Target, a bacterial glutaredoxin: MLFMKGTPDMPRCGFSAQTVACLRDAGAEFGAMDILPDPRIRQTLSAHSGWPTIPQLFIDGQLVGGCDIVTELHESGQLRELVKAAA

Starting design, a 92-residue minibinder: SPYVDMFRPFFERFLERLKALAKKIRKTKSGKKKARLKRKLDRKMRNFKIELREFAEEVKPEEGMTEEELKRSFRALDKEIDKRFDELAKTI

Folding the sequences together gives this model.
């Protein structure tokens, strides 16, 4: 599950766009939620996860990280393994 | 502000990752690889600053705090981050 600014087909932030690109390149099928229409979504999400910024990627209900961490995992090949194991 | 308070530990965790990258840069002997890692460090620093700026623009003041007080606290954090980033950059 990816919480992001905008949608996968129309991202509204460069960090959200890059995270989507990493997930697609890793062959992930993922659900996405645009947090922009309702500020309460971001507030509740960040309070729950302890992660202040958007995007946030969750796999099997666990926070993986934001754009920087997902990009690092993708560059090392680990993102492909994580999304394969969750499938 | 709970948002600023949340951001400080987030910054400290990010800085620890940057310190690890800086250590890798210092150990790297290949000039080409070293230059590539330095550009990666610079990009991560720039992107983190952009991420803070976007976060600061999107959050609202809590009860009892003005927009100006909130903006001032983010500006102070921004300056601290610049200082810490400059100090780290001097190690490479």
């Amino acid at each position: 599950m990816l919480f992001m600014k905008g949608t996968p087909d129309m991202p509204r932030c460069g960090f959200s766009a890059q995270t989507v690109a990493c997930l697609r390149d890793a062959g992930a099928e993922f659900g996405a939620m645009d947090i922009l229409p309702d500020p309460r979504i971001r507030q509740t999400l960040s309070a729950h996860s302890g992660w202040p910024t958007i995007p946030q990627l969750f796999i099997d209900g666990q926070l993986v990280g934001g754009c920087d961490i997902v990009t690092e995992l993708h560059e090392s090949g680990q993102l492909r393994e994580l999304v394969k194991a969750a499938a | 502000s709970p948002y600023v308070d949340m951001f400080r530990p987030f910054f400290e965790r990010f800085l620890e990752r940057l310190k690890a990258l800086a250590k890798k840069i210092r150990k790297t002997k290949s000039g080409k690889k070293k230059a590539r890692l330095k550009r990666k460090l610079d990009r991560k620093m720039r992107n983190f600053k952009i991420e803070l700026r976007e976060f600061a623009e999107e959050v609202k003041p809590e009860e009892g705090m003005t927009e100006e007080e909130l903006k001032r606290s983010f500006r102070a954090l921004d300056k601290e981050i610049d200082k810490r980033f400059d100090e780290l950059a001097k190690t490479i």

The site has a largely nonpolar centre formed by target F15 and the loop carrying W51, P52 and T53. Flanking it are the target's basic K5 and R42 and an acidic helix bearing D68, E72 and E75. The binder covers this surface with its first two helices. All structures and outcomes here come from computational prediction rather than measurement, and real binding may differ.

## Round 1: F7L + K44Q

With F7L + K44Q, predicted affinity falls sharply. In the parent sequence, binder F7 on helix 1 rests against target P52, while K44 on helix 2 forms salt bridges with target D68 and E72. Leucine gives up the flat aromatic face that suits a proline ring, and glutamine gives up the charge. The variant cannot be placed reliably on the target, and either loss could be responsible.

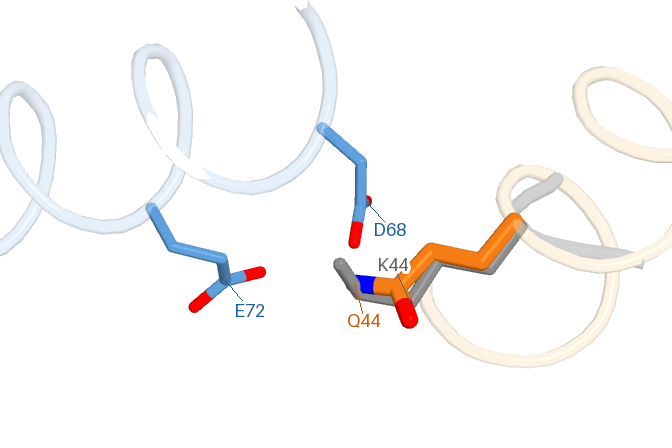
K44Q laid onto the parent's pose near target D68 and E72, with the old side chain gray, the new one orange and target residues blue. In every panel, a dashed line is a polar contact in that particular model; the text counts only contacts that most of the models share.

## Round 2: F7S + E51I

F7S + E51I is predicted to bind far worse. Serine offers little to replace the F7 ring against target P52. Binder E51, on helix 2, lies against target F15 and T53 and hydrogen bonds to T53, which an isoleucine side chain cannot do. No dependable binding mode emerges, and the two effects cannot be separated.

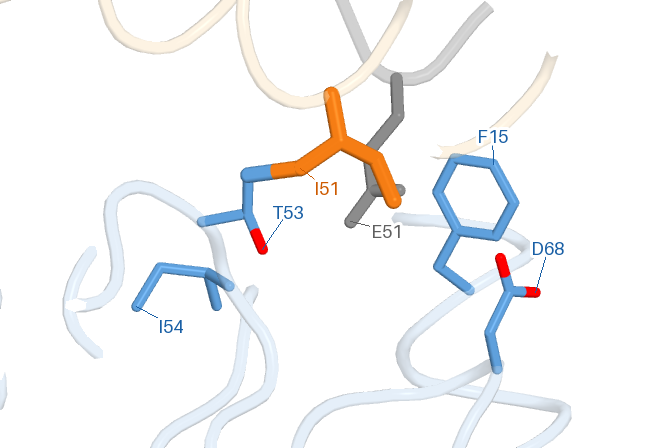
E51I with target F15, T53, I54 and D68.

## Round 3: K44E + E54K

The double charge reversal K44E + E54K underperforms badly in silico. In the parent, binder E54 on helix 2 pairs with target K5 and leans on F15. The variant's placement is uncertain, but the old arrangement would put K54 beside that target lysine and E44 beside target D68 and E72, so repulsion is a plausible cause.

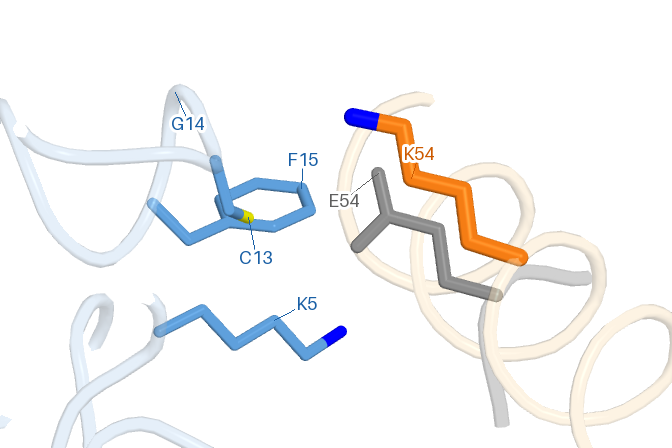
E54K laid onto the parent's pose, with target K5, C13, G14 and F15.

## Round 4: F7H + I50V

Predicted affinity is much lower for F7H + I50V. Histidine keeps a ring at the position facing target P52, though a smaller and more polar one. Valine shortens binder I50, which sits against target F15 from helix 2. Both changes may weaken the nonpolar centre, but there is no trustworthy complex in which to check.

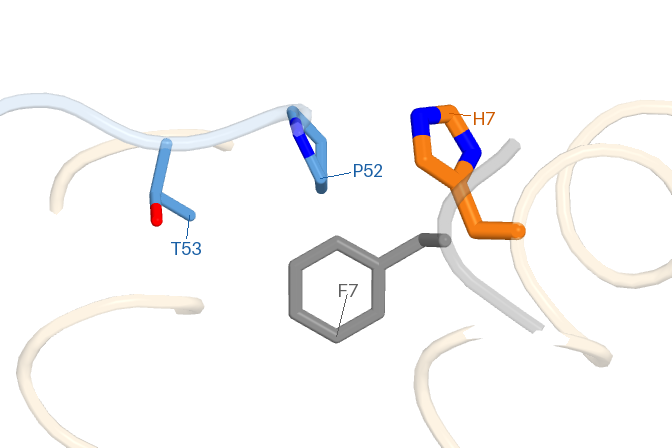
F7H superimposed on the parent's pose beside target P52 and T53.

## Round 5: K44Y

On its own, K44Y is predicted to be strongly deleterious. A bulky, neutral tyrosine cannot reproduce the lysine's salt bridges to target D68 and E72, and the binder no longer finds a convincing position. This single mutation shows that position 44 matters in itself, probably because the acidic helix favors a flexible, positive partner.

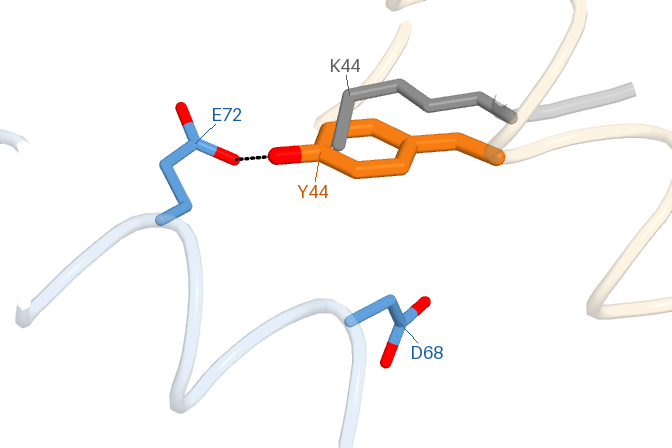
K44Y next to target D68 and E72.

## Round 6: R43N + E54V

R43N + E54V lowers predicted affinity steeply. Binder R43, on helix 2, only grazes target E75, whereas E54 engages target K5 and F15. Valine is short, uncharged and a poor helix former, which makes it a reasonable suspect. Asparagine is also unfavorable in helices, however, and the complex is too uncertain to assign blame.

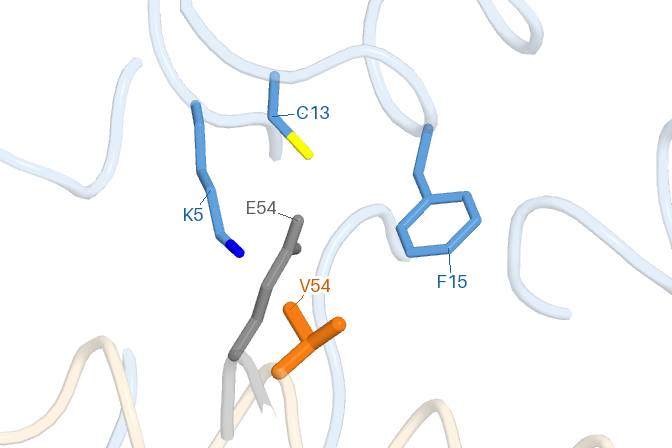
E54V with target K5, C13 and F15.

## Round 7: F55Y + K60S

F55Y + K60S is predicted to bind better and becomes the parent sequence. On helix 2, Y55 lies against target P52 as the phenylalanine did, keeping the ring while adding a hydroxyl. Binder position 60 is in a loop and has no persistent contact with the target before or after. The contacts do not explain the gain or reveal which mutation supplies it.

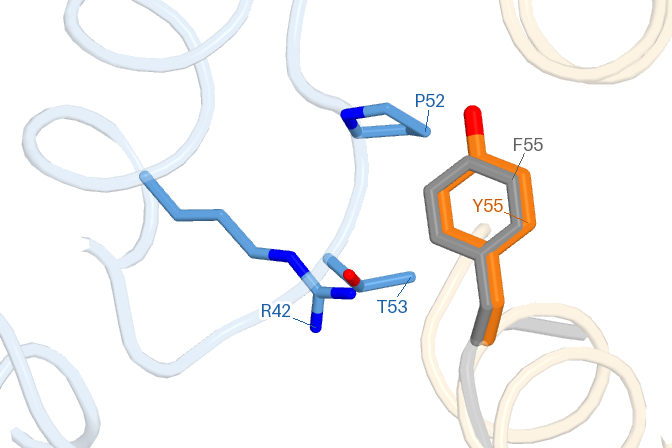
F55Y with target R42, P52 and T53.

## Round 8: K40M + K44R

K40M + K44R underperforms the new parent in silico and is dropped. Binder K40, on helix 2, forms salt bridges with target E72 and E75, while methionine merely brushes E75. R44 keeps the positive charge but pairs with target E72 and E75 instead of D68 and E72.

Elsewhere, binder R43 gains a salt bridge to target E75, and Y55 picks up target T53 as F10 loses it. Binder E51 also ends up near the like-charged target D68. The interface survives, but its charges appear less well matched.

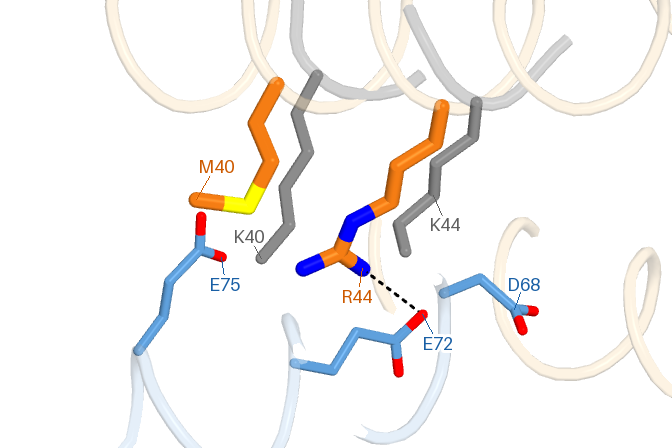
K40M and K44R with target D68, E72 and E75.

## Round 9: F14H + E54M

Predicted affinity falls a long way with F14H + E54M. Binder F14, on helix 1, makes only glancing contact with target D68, so histidine might instead disturb the binder's own packing. Methionine at 54 offers length but no comparable polar partner for target K5. Without a credible bound structure, both explanations remain tentative.

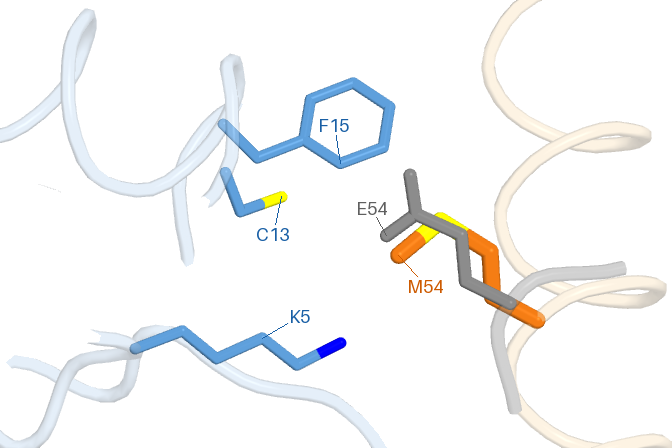
E54M near target K5, C13 and F15.

## Round 10: D42F

D42F is predicted to be neutral, and the parent sequence stays. Although binder position 42 is on helix 2, neither aspartate nor phenylalanine engages the target consistently from there. That probably explains why such a large chemical change has so little effect.

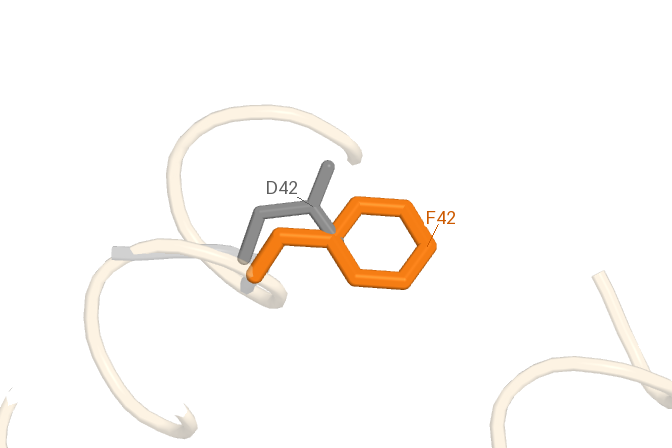
D42F, with no target residue close enough to be drawn.

## Round 11: F10Q + E51R

The F10Q + E51R variant is predicted to bind much worse. In the parent, binder F10 on helix 1 nestles against target W51, P52 and T53. Glutamine removes that ring, while arginine reverses the charge of E51 and would probably disrupt its hydrogen bond to target T53. Both mutations affect the same target loop, and no reliable complex results.

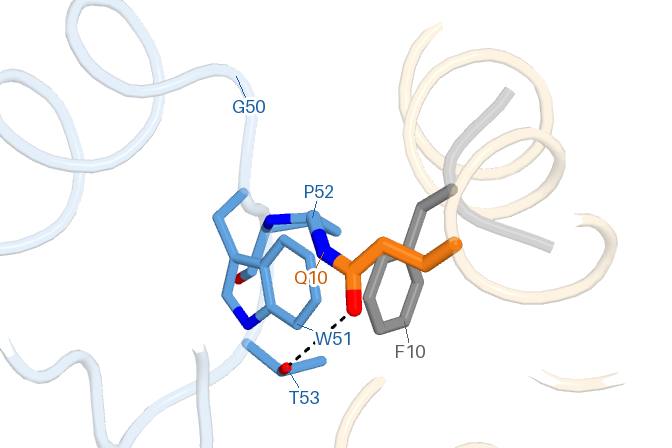
F10Q beside target G50, W51, P52 and T53.

## Round 12: F7M + F10N

F7M + F10N is predicted to be highly deleterious. The helix 1 rings that meet target P52 give way to a flexible methionine and a short, polar asparagine. The binder's position becomes ill defined, consistent with this loop preferring flat side chains, although neither mutation is tested alone.

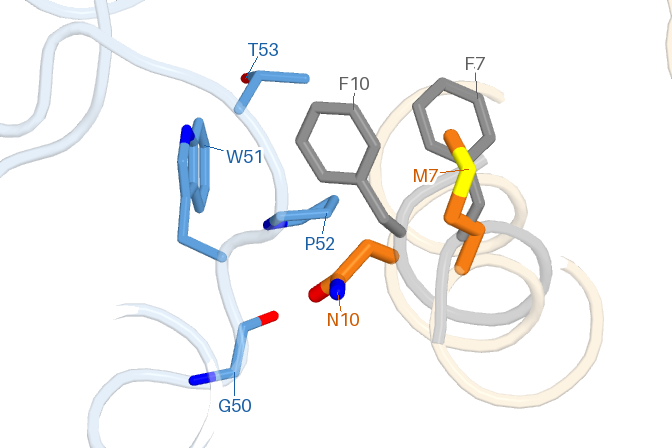
F7M and F10N laid onto the parent's pose, with target G50, W51, P52 and T53.

## Round 13: E51Q + E58A

For E51Q + E58A, predicted affinity is far lower. Binder E58, late in helix 2, forms salt bridges with target K5 and R42 and lies along R42, all beyond alanine's reach. Glutamine at 51 could in principle still hydrogen bond to target T53. That points toward E58A, but with no clear binding mode, a need for charge at 51 cannot be excluded.

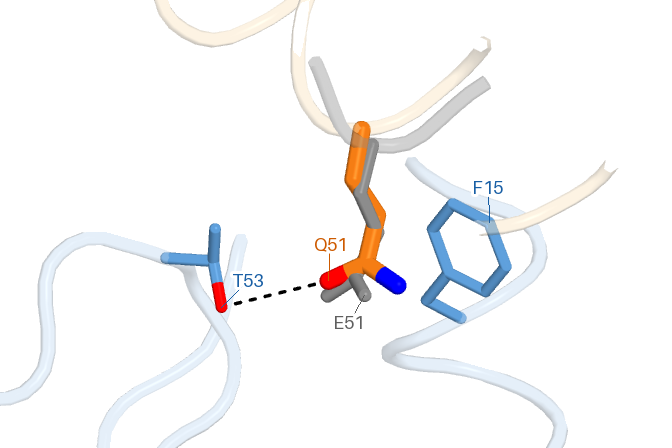
E51Q with target F15 and T53.

## Round 14: Y3P + E63P

Y3P + E63P outperforms the parent in silico, and both prolines are carried forward. Neither binder position holds a lasting target contact before or after, though binder Y55 now also reaches target T53. Position 3 is at the start of helix 1 and 63 is in a loop, both places where proline is often tolerated. The benefit may be indirect, perhaps through a stiffer backbone.

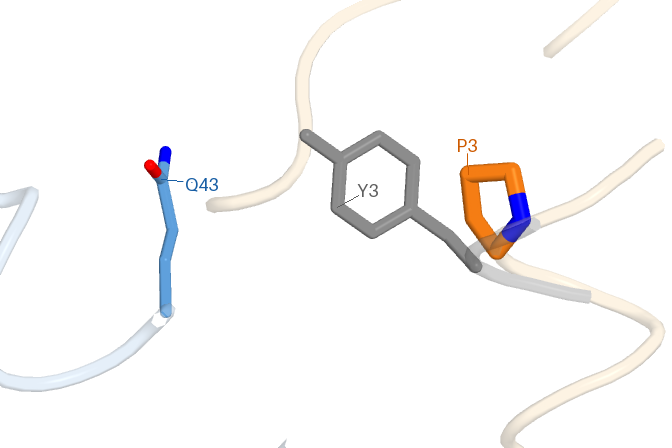
Y3P with target Q43.

## Round 15: P9R + E54Q

Predicted affinity rises with P9R + E54Q, making this the parent sequence. Binder position 9, in helix 1, has no stable target contact in either form. Q54 gives up the salt bridge and only skims target K5, C13 and F15, while binder Y55 loses its contact with target T53.

These contacts do not account for the improvement. Replacing a proline within helix 1 may steady it, but that mutation is not isolated. Evidently the charge at 54 is dispensable here, so the earlier losses with lysine, valine and methionine may reflect those particular side chains or their accompanying mutations.

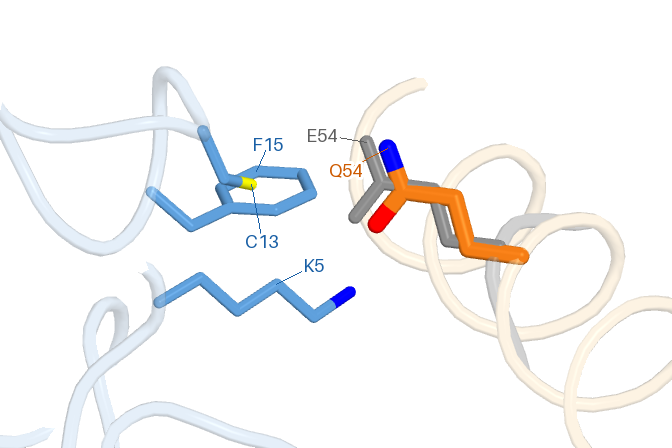
E54Q with target K5, C13 and F15.

## Round 16: R13Q

R13Q leaves predicted affinity essentially unchanged and is not kept. Binder R13, on helix 1, hydrogen bonds to the backbone of target G50, whereas glutamine makes no sustained contact. The bond seems to contribute little, perhaps because water can readily take its place.

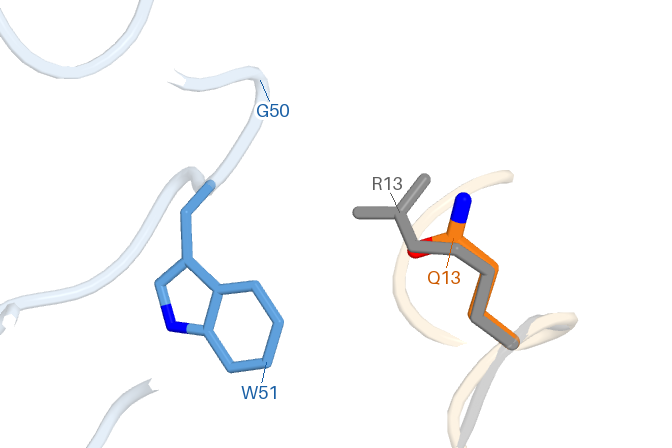
R13Q near target G50 and W51.

## Round 17: F10H

F10H is predicted to be beneficial and is retained. Histidine stays against target W51 and P52 but lets go of T53, which binder F7 and Y55 now contact. A smaller ring may preserve flat packing while letting its neighbours settle onto the loop. This fits the poor showing of the ringless glutamine and asparagine at position 10, although each came with another mutation.

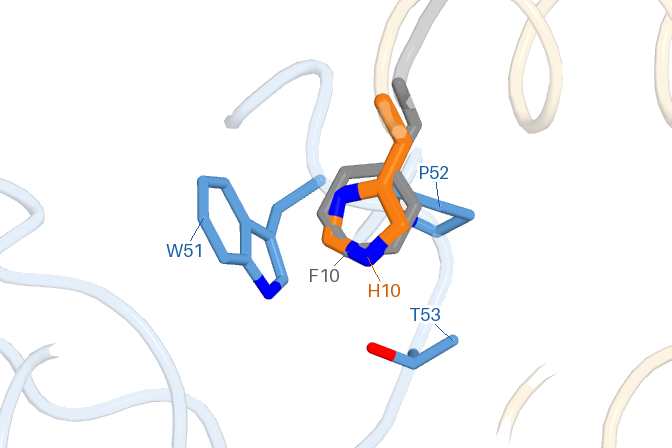
F10H with target W51, P52 and T53.

## The resulting design

The best design carries Y3P + P9R + F10H + E54Q + F55Y + K60S + E63P. It is predicted to bind far better than the starting design, with a confidently modelled interface.

Its sequence: SPPVDMFRRHFERFLERLKALAKKIRKTKSGKKKARLKRKLDRKMRNFKIELRQYAEEVSPEPGMTEEELKRSFRALDKEIDKRFDELAKTI

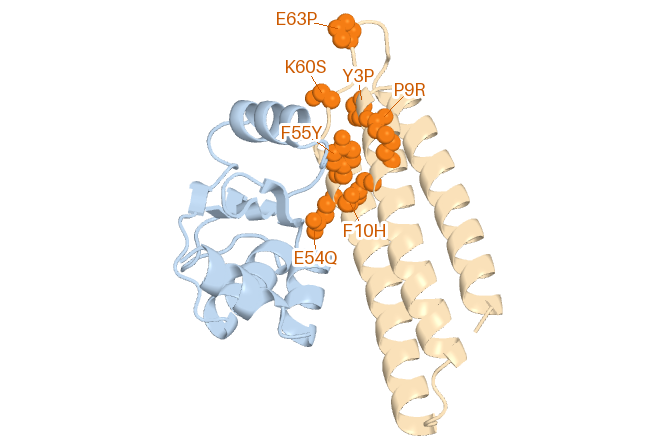
The whole final complex, with the target pale blue, the binder pale orange and side chains that differ from the start as orange spheres.

## What this target wants

The predictions favor rings against the target's W51, P52 and T53 loop, supplied by binder F7, H10 and Y55, with M6 alongside. Histidine at 10 is the only improvement traced to a single mutation. Target F15 is covered by binder N47, I50, E51 and Q54, with E51 also hydrogen bonding to target T53.

Around this centre, the predictions favor complementary charges. Binder R17, K40 and K44 face the target's acidic D68, E72 and E75, and binder E58 faces target K5 and R42. The evidence is most direct for lysine at 44, while position 54 can be a neutral glutamine.

The changes to avoid, on these predictions, are neutralizing or reversing K44 and, less certainly because the mutations came in pairs, removing the ring at 10 or replacing F7, E51 or E58. Binder positions 13 and 42 tolerate the substitutions tried. Mutations away from the interface, particularly where prolines sit in helices and loops, are also worth exploring for higher predicted affinity.